# Shaping a minibinder for an alanine racemase domain protein

Target sequence: MLIEVDFTGARSGVPPERAPATADLVTALEGVRLRGLMTIPPRTPTPEEARPWFVGLRELRDRIRRTYPDVLELSMGMSLDYEVAIEEGATMVRIGTALFGPRAATGTRERPAP

Starting binder sequence: MSEEERERRLMERIVEEEEGGEEGTLLFLVQREIPNAPGEPPTTQVYVFRIRRGRIEEEVSDEEVDREVEEIASRVYRLFERRVERERRARQ

Folding the sequences together gives this model.
Amino acid sequence: MLIEVDFTGARSGVPPERAPATADLVTALEGVRLRGLMTIPPRTPTPEEARPWFVGLRELRDRIRRTYPDVLELSMGMSLDYEVAIEEGATMVRIGTALFGPRAATGTRERPAP
Amino acid sequence: MSEEERERRLMERIVEEEEGGEEGTLLFLVQREIPNAPGEPPTTQVYVFRIRRGRIEEEVSDEEVDREVEEIASRVYRLFERRVERERRARQ
């Protein structure tokens, strides 16, 4: 099981300040293993703008691990921000297909990333 | 169900079906949609990969991996290995 954390107050998940208490409740349940945390933040104009949420989730996991050392997973990062999420310690990412990206069948040139 | 809820449910199922994460691993999912006839929903292909000990292992897939999925997986692999090396140096 993963605890979903909502940093914005407007989406699915527990607020970050409630995550430690939620971990206590989940770990007391029979037949349930708490494996980690998850966040699905809002889409941002650039991938870098998602970085603070990924950092926040990692730090929250690290805090919870002081009590529950088996809470390892960070499920964070999707099609546009997975590279940033990986840099910040994601253990699980979900990537949509690049078949429909800027290079697909449009003839449009992309500038190389620095 | 929103796309975000669908993604959350899929990732949670993958976590529950896969054995637990070990330090120095990354699980990543590549999702691909193939258009069908007009008026029909697209077919979704899902590739699940796990990187362990400097290797990429395909965990769950019913489909042959194409070039574009291979390119995505290679990019993920390089990013993860860079992170693992950075973390290893920080512990020394």

The target is an alanine racemase N-terminal domain-containing protein from an Actinomycetes bacterium, and the binder has 92 residues. All structures and outcomes here are computed predictions, not measurements.

At the centre of the site, the binder's first strand pairs with target residues T91 to I95 through backbone hydrogen bonds. The binder's first helix lies against target M38, I40, M92 and R94, and the following loop passes target R35 and E73. Its second helix meets the target helix bearing Y82, E83, I86 and E87.

Each step alters the best design so far, called the incumbent, and is compared with it.

## The paired strand and its neighbouring helices

Step 1. Do E4Q and F28Y together improve predicted binding?

Prediction: No, the design fares far worse and is dropped. In the incumbent, binder E4 on the first helix forms a salt bridge with target R11 and touches I40, while binder F28 on the strand rests against target V93. The changes remove a charge and add a hydroxyl near a nonpolar surface. Either could be costly, but the variant cannot be placed reliably.

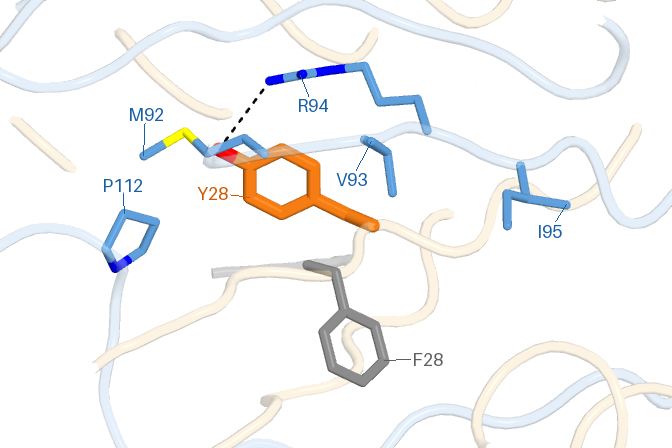
F28Y near target M92, V93, R94 and I95, with the old side chain gray, the new one orange and target residues blue. The close-ups each come from a single predicted structure, whose polar contacts are dashed; a bond that most other predictions lack is treated as absent in the text.

Step 2. Do L26I and R83L tighten or loosen the modelled complex?

Prediction: They loosen it greatly, and the incumbent stays. Binder L26 on the strand contacts target I86 and T91, and binder R83 on the second helix hydrogen-bonds to the backbone of target I86 and A90. A leucine side chain cannot make those bonds, though the variant's position is uncertain and either change may contribute.

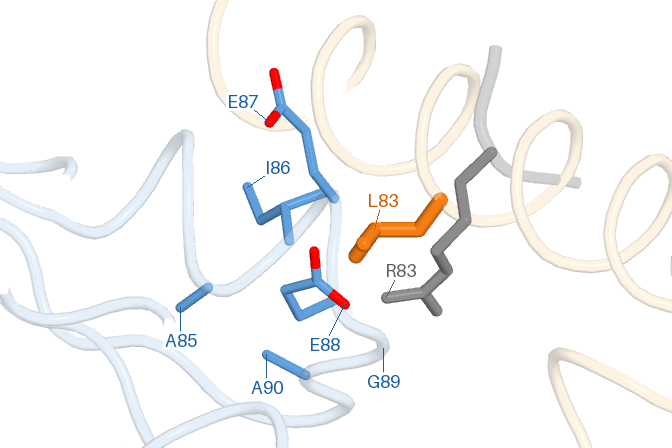
R83L, with the variant laid onto the earlier pose, beside target I86, E87, G89 and A90.

Step 3. Does L29D help, hurt or make no difference?

Prediction: It is about neutral and is not kept. Like leucine, the binder's aspartate pairs with the backbone of target V93 and I95 and touches R94. Main-chain bonds need no particular side chain, which may explain the tolerance. The binder does shift, and its V15 and E18 lose hydrogen bonds to target R35.

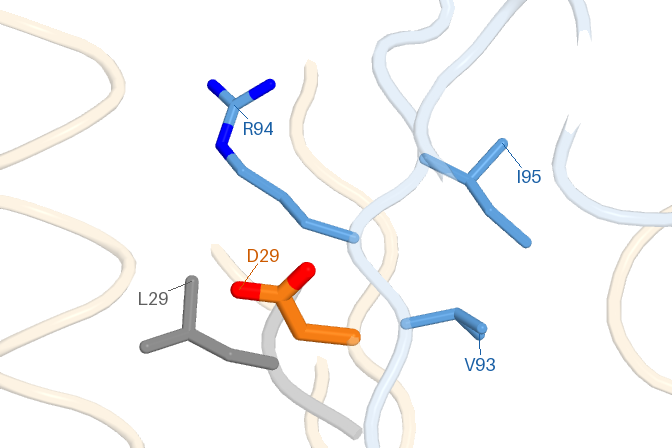
L29D beside target V93, R94 and I95.

Step 4. Is V76L expected to give a better, worse or equivalent binder?

Prediction: A far worse one, so valine stays. Binder V76 on the second helix sits against target Y82 and I86. Leucine reaches farther and may crowd this spot, although no dependable arrangement emerges to confirm that.

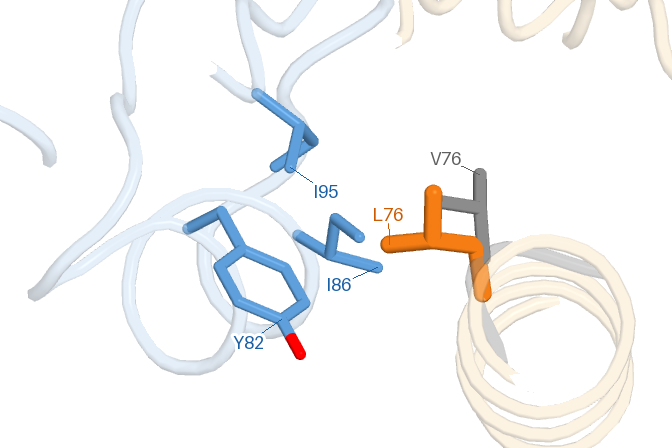
V76L among target Y82, I86 and I95.

Step 5. Does F28I improve predicted binding?

Prediction: No, it is worse and is discarded. Binder F28 contacts target V93, whereas the isoleucine variant has no clear placement. Both side chains are hydrophobic, so this strand position may depend on shape as well.

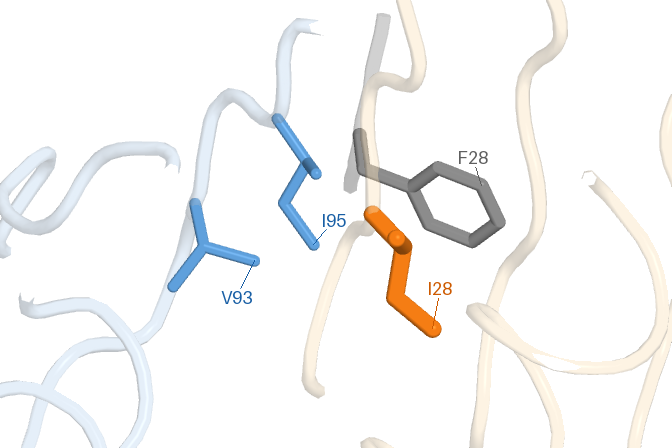
F28I near target V93 and I95.

## The loop after the first helix

Step 6. Does G20H tighten or loosen the modelled complex?

Prediction: Neither to any real extent, and glycine stays. Binder G20 only grazes target R33, R35 and E73, and histidine likewise just brushes the two arginines. The ring appears to find no useful partner. Elsewhere, binder E4 loses contact with target I40.

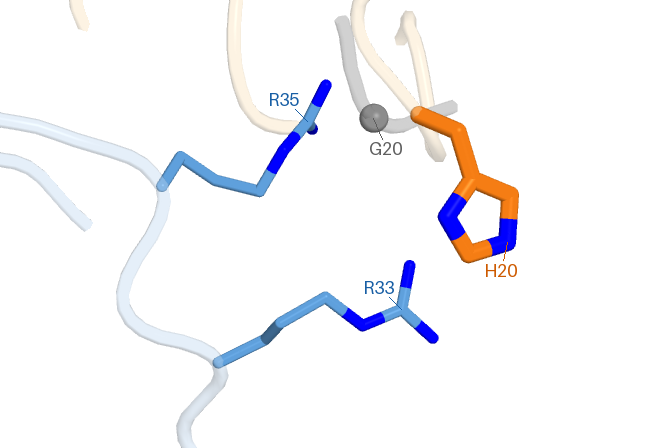
G20H near target R33 and R35.

Step 7. Is E19D helpful, harmful or neutral?

Prediction: Roughly neutral, leaving the incumbent in place. Binder E19 has only a marginal contact with target R35, and the shorter aspartate has no lasting one. As the binder shifts, its R8 leaves target I40 and its V15 and E18 lose hydrogen bonds to target R35, at little apparent cost.

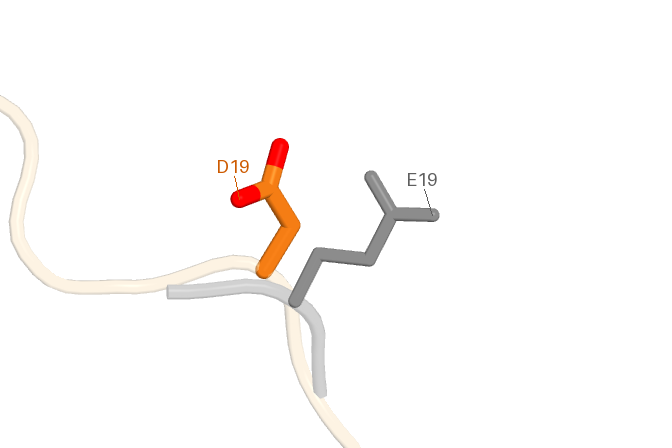
E19D, with the old binder laid onto the new pose and no target residue close enough to draw.

## The second helix and the adjacent strand

Step 8. Is the predicted binder better, worse or equivalent with L79E?

Prediction: Worse, and the change is dropped. Binder L79 lies against target E83 and I86. Glutamate keeps both contacts but brings a negative charge close to target E83 and E87, so repulsion is a likely cause. The shifted binder gains contacts with target T97 and R111 but loses the salt bridge from its R75 to target E83.

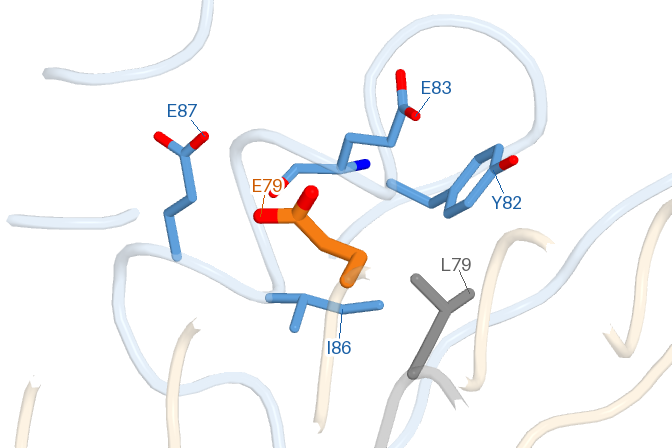
L79E facing target Y82, E83, I86 and E87.

Step 9. Do E68L and R83N strengthen predicted binding?

Prediction: No, it falls sharply, and neither is kept. Binder E68 has no stable target contact, while binder R83 bonds to the backbone of target I86 and A90. Asparagine may be too short to do the same, but the variant has no trustworthy placement and the two effects cannot be separated.

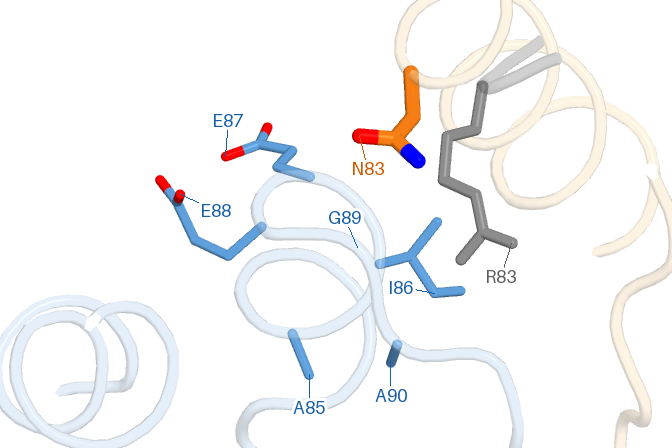
R83N near target I86, E87, G89 and A90.

Step 10. Does L79V tighten or loosen the modelled complex?

Prediction: It tightens it, and this design becomes the incumbent. Valine keeps leucine's contacts with target E83 and I86. Binder F80 now reaches target I86, and binder E68 forms a salt bridge with target R103, while binder R32 and R75 lose their links to target T97 and E83, respectively. A smaller, uncharged side chain may let the helix settle more favorably.

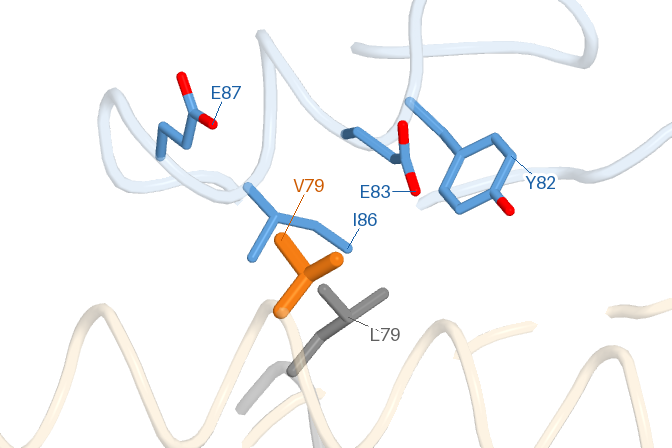
L79V facing target Y82, E83, I86 and E87.

Step 11. Do L26F and R78N help, hurt or make no difference?

Prediction: They hurt badly and are discarded. The binder's F26 adds target A90 and V93 to leucine's contacts with I86 and T91, and binder position 78 has no steady partner before or after. The binder shifts, gaining some contacts but losing those with target I40 and R103. The ring may displace it, though R78N could also matter. More contacts at one position need not mean a better design.

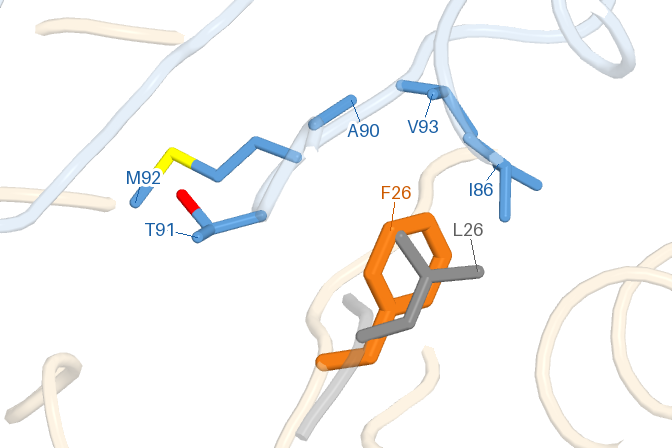
L26F beside target I86, A90, T91 and V93.

Step 12. Is R83L alone expected to give a better, worse or equivalent binder?

Prediction: A far worse one, so arginine stays. Binder R83 hydrogen-bonds to the backbone of target I86 and A90 and rests against E87 and G89. With leucine, the binder cannot be positioned with confidence. This isolates one change from step 2 and suggests that arginine's reach and hydrogen-bond donors anchor the binder at the end of the target helix.

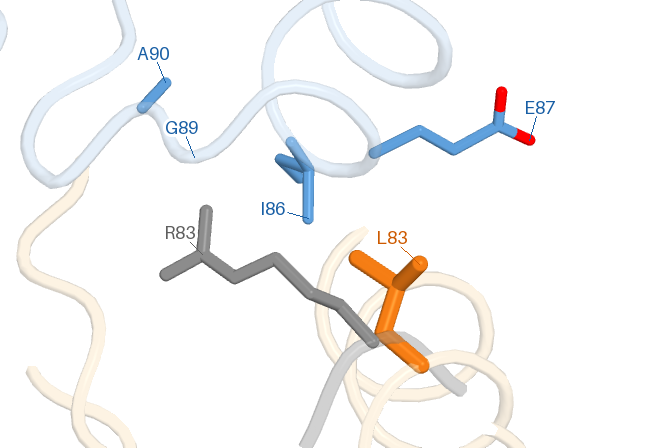
R83L beside target I86, E87, G89 and A90.

## The strands and the margins of the interface

Step 13. Does L29T improve predicted binding?

Prediction: No, it stays about the same, and leucine remains. Threonine keeps the backbone bonds to target V93 and I95 but gives up contact with R94. The binder shifts, trading first-helix contacts with target E4, R11 and I40 for others at target E73 and V93. As with aspartate, the backbone seems to do the main work here.

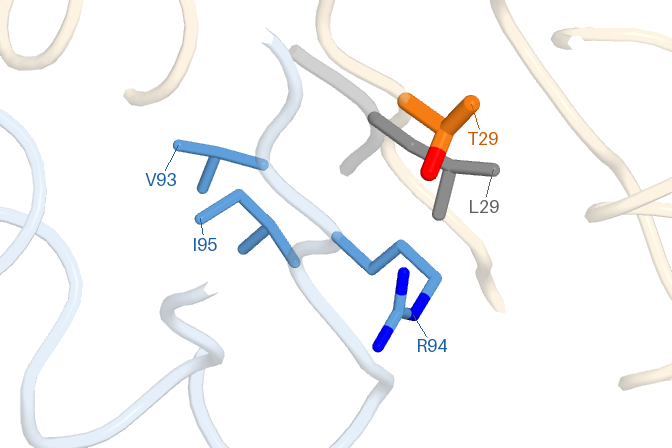
L29T beside target V93, R94 and I95.

Step 14. Does I56W tighten or loosen the modelled complex?

Prediction: It loosens it and is not kept. Neither side chain at this position on the binder's third strand holds a target contact, so the effect is probably indirect. The shifted binder gains contacts with target V93 and T97 but loses others with target I40, F100 and the E87 backbone.

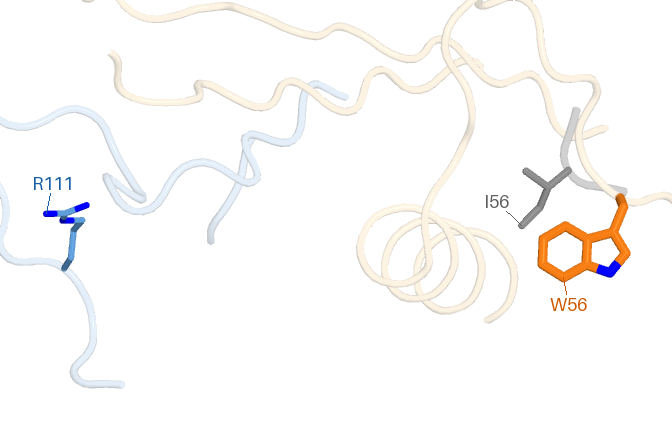
I56W with target R111.

Step 15. Are L10K and E57R helpful, harmful or neutral?

Prediction: Very harmful, and the incumbent stands. Binder L10 on the first helix only skims target R94, and binder E57 on the third strand has no regular partner. Both changes make the binder more positive, but its placement becomes unreliable, and the contacts do not explain the loss.

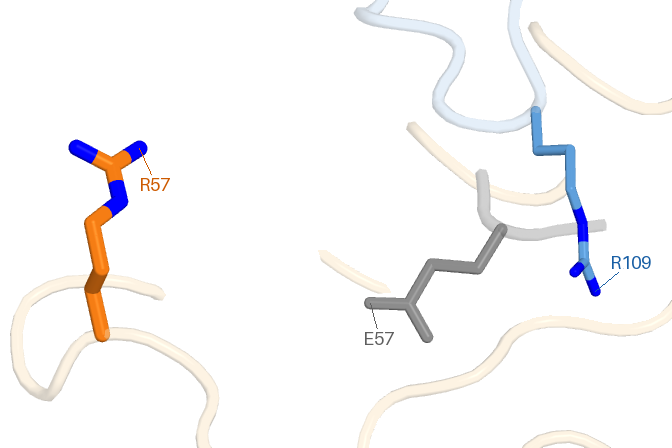
E57R, with the variant laid onto the earlier pose, and target R109.

## The loop and the ends of the paired strand

Step 16. Is the predicted binder better, worse or equivalent with G21A?

Prediction: Far better, and it becomes the incumbent. Binder G21 makes a backbone hydrogen bond to target E73, whereas alanine lies against target D70 and L72. The binder shifts so that its E12 meets target L2, its V15 meets target E73, and its E16 bonds to the backbone of target M1. Its E4 and R8 lose some contacts. The methyl group may both supply a small nonpolar contact and restrict the loop's flexibility.

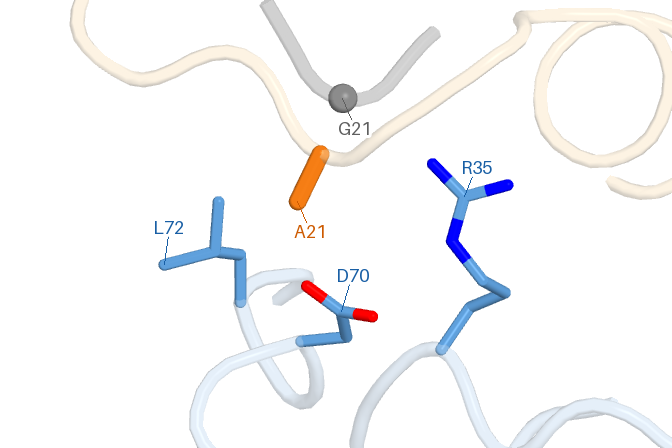
G21A, with the old binder laid onto the new pose, near target R35, D70 and L72.

Step 17. Do Q31S and E33Q improve predicted binding?

Prediction: Yes, and both are carried forward. Binder Q31 bonds to the backbone of target I95 and T97, while serine keeps only the I95 pairing. Binder Q33 still touches target T97 but lacks the backbone hydrogen bond that E33 makes. Elsewhere, binder M11 gains target V93, and binder E18 bonds to target R33. The local contacts do not explain the gain, and neither change can be credited alone.

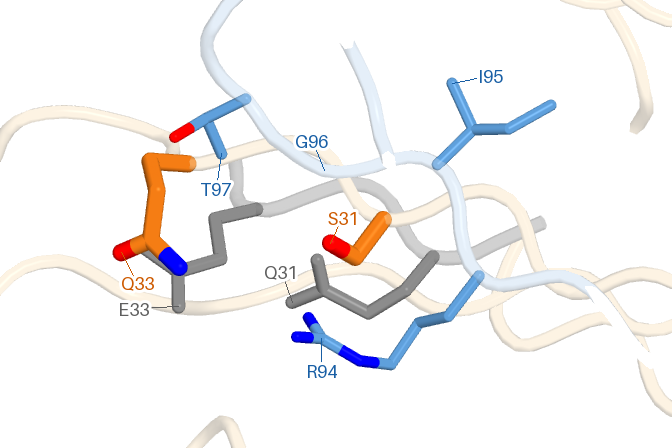
Q31S and E33Q along target R94, I95, G96 and T97.

Step 18. Do Q33E and S61D tighten or loosen the modelled complex?

Prediction: They loosen it greatly and are dropped. Binder Q33 touches target T97, but the restored glutamate holds no contact, and binder position 61 has none in either form. The binder moves and loses its first-helix contacts with target M1, L2 and E73. Added negative charge may be responsible, but each change's share is unknown.

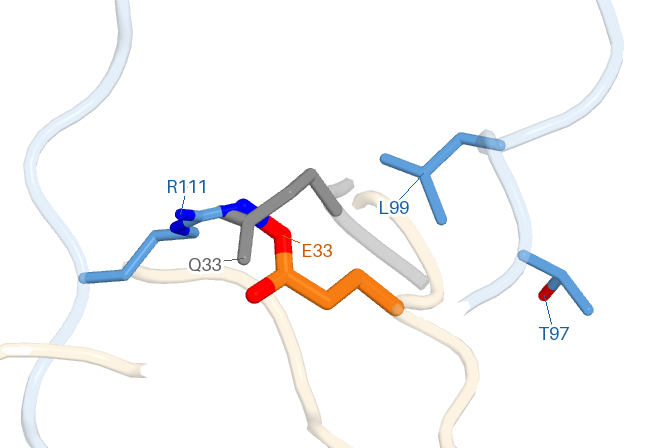
Q33E with target T97, L99 and R111.

Step 19. Does T25S help, hurt or make no difference?

Prediction: It makes little difference, and threonine stays. Both side chains, just before the binder's strand, only brush target T91, so the methyl group seems dispensable. Binder Q33 gains target L99, while contacts with target R35, M92 and G89 are lost.

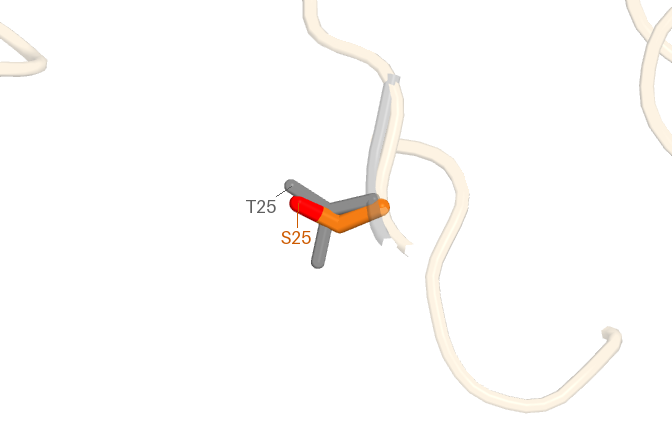
T25S, with no target residue close enough to draw.

## What this target wants from a binder

The best design carries G21A, Q31S, E33Q and L79V. It is predicted to bind far better than the start, with a confidently modelled interface.

Its sequence: MSEEERERRLMERIVEEEEGAEEGTLLFLVSRQIPNAPGEPPTTQVYVFRIRRGRIEEEVSDEEVDREVEEIASRVYRVFERRVERERRARQ

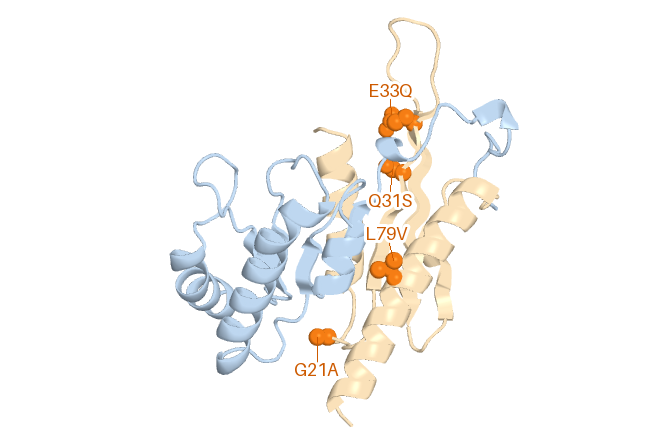
The whole final complex, with the target pale blue, the binder pale orange and the side chains that differ from the start as orange spheres.

The predictions favor a binder strand whose positions 27, 29 and 31 pair with the backbone of target T91, V93 and I95. Binder position 29 tolerates leucine, aspartate or threonine. Phenylalanine is preferred to isoleucine at 28, and leucine is the safer choice at 26, although its replacements appear only alongside other changes. Binder S31 and Q33 are favored as a pair.

On the binder's second helix, the predictions favor arginine at 83 to bond with the target backbone around I86 to A90. Compact valines suit binder positions 76 and 79, facing target Y82, E83 and I86. Leucine does less well at both, and a negative charge at 79 is best avoided near target E83 and E87.

The binder's first helix offers nonpolar M11 and V15 to target M92, and acidic E4 and E7 to target R94. In the following loop, alanine at 21, against target L72, gives the largest predicted gain, while the changes tried at 19, 20 and 25 matter little. Positions outside the contact surface still need care, since tryptophan at binder position 56 weakens predicted binding without any steady contact of its own.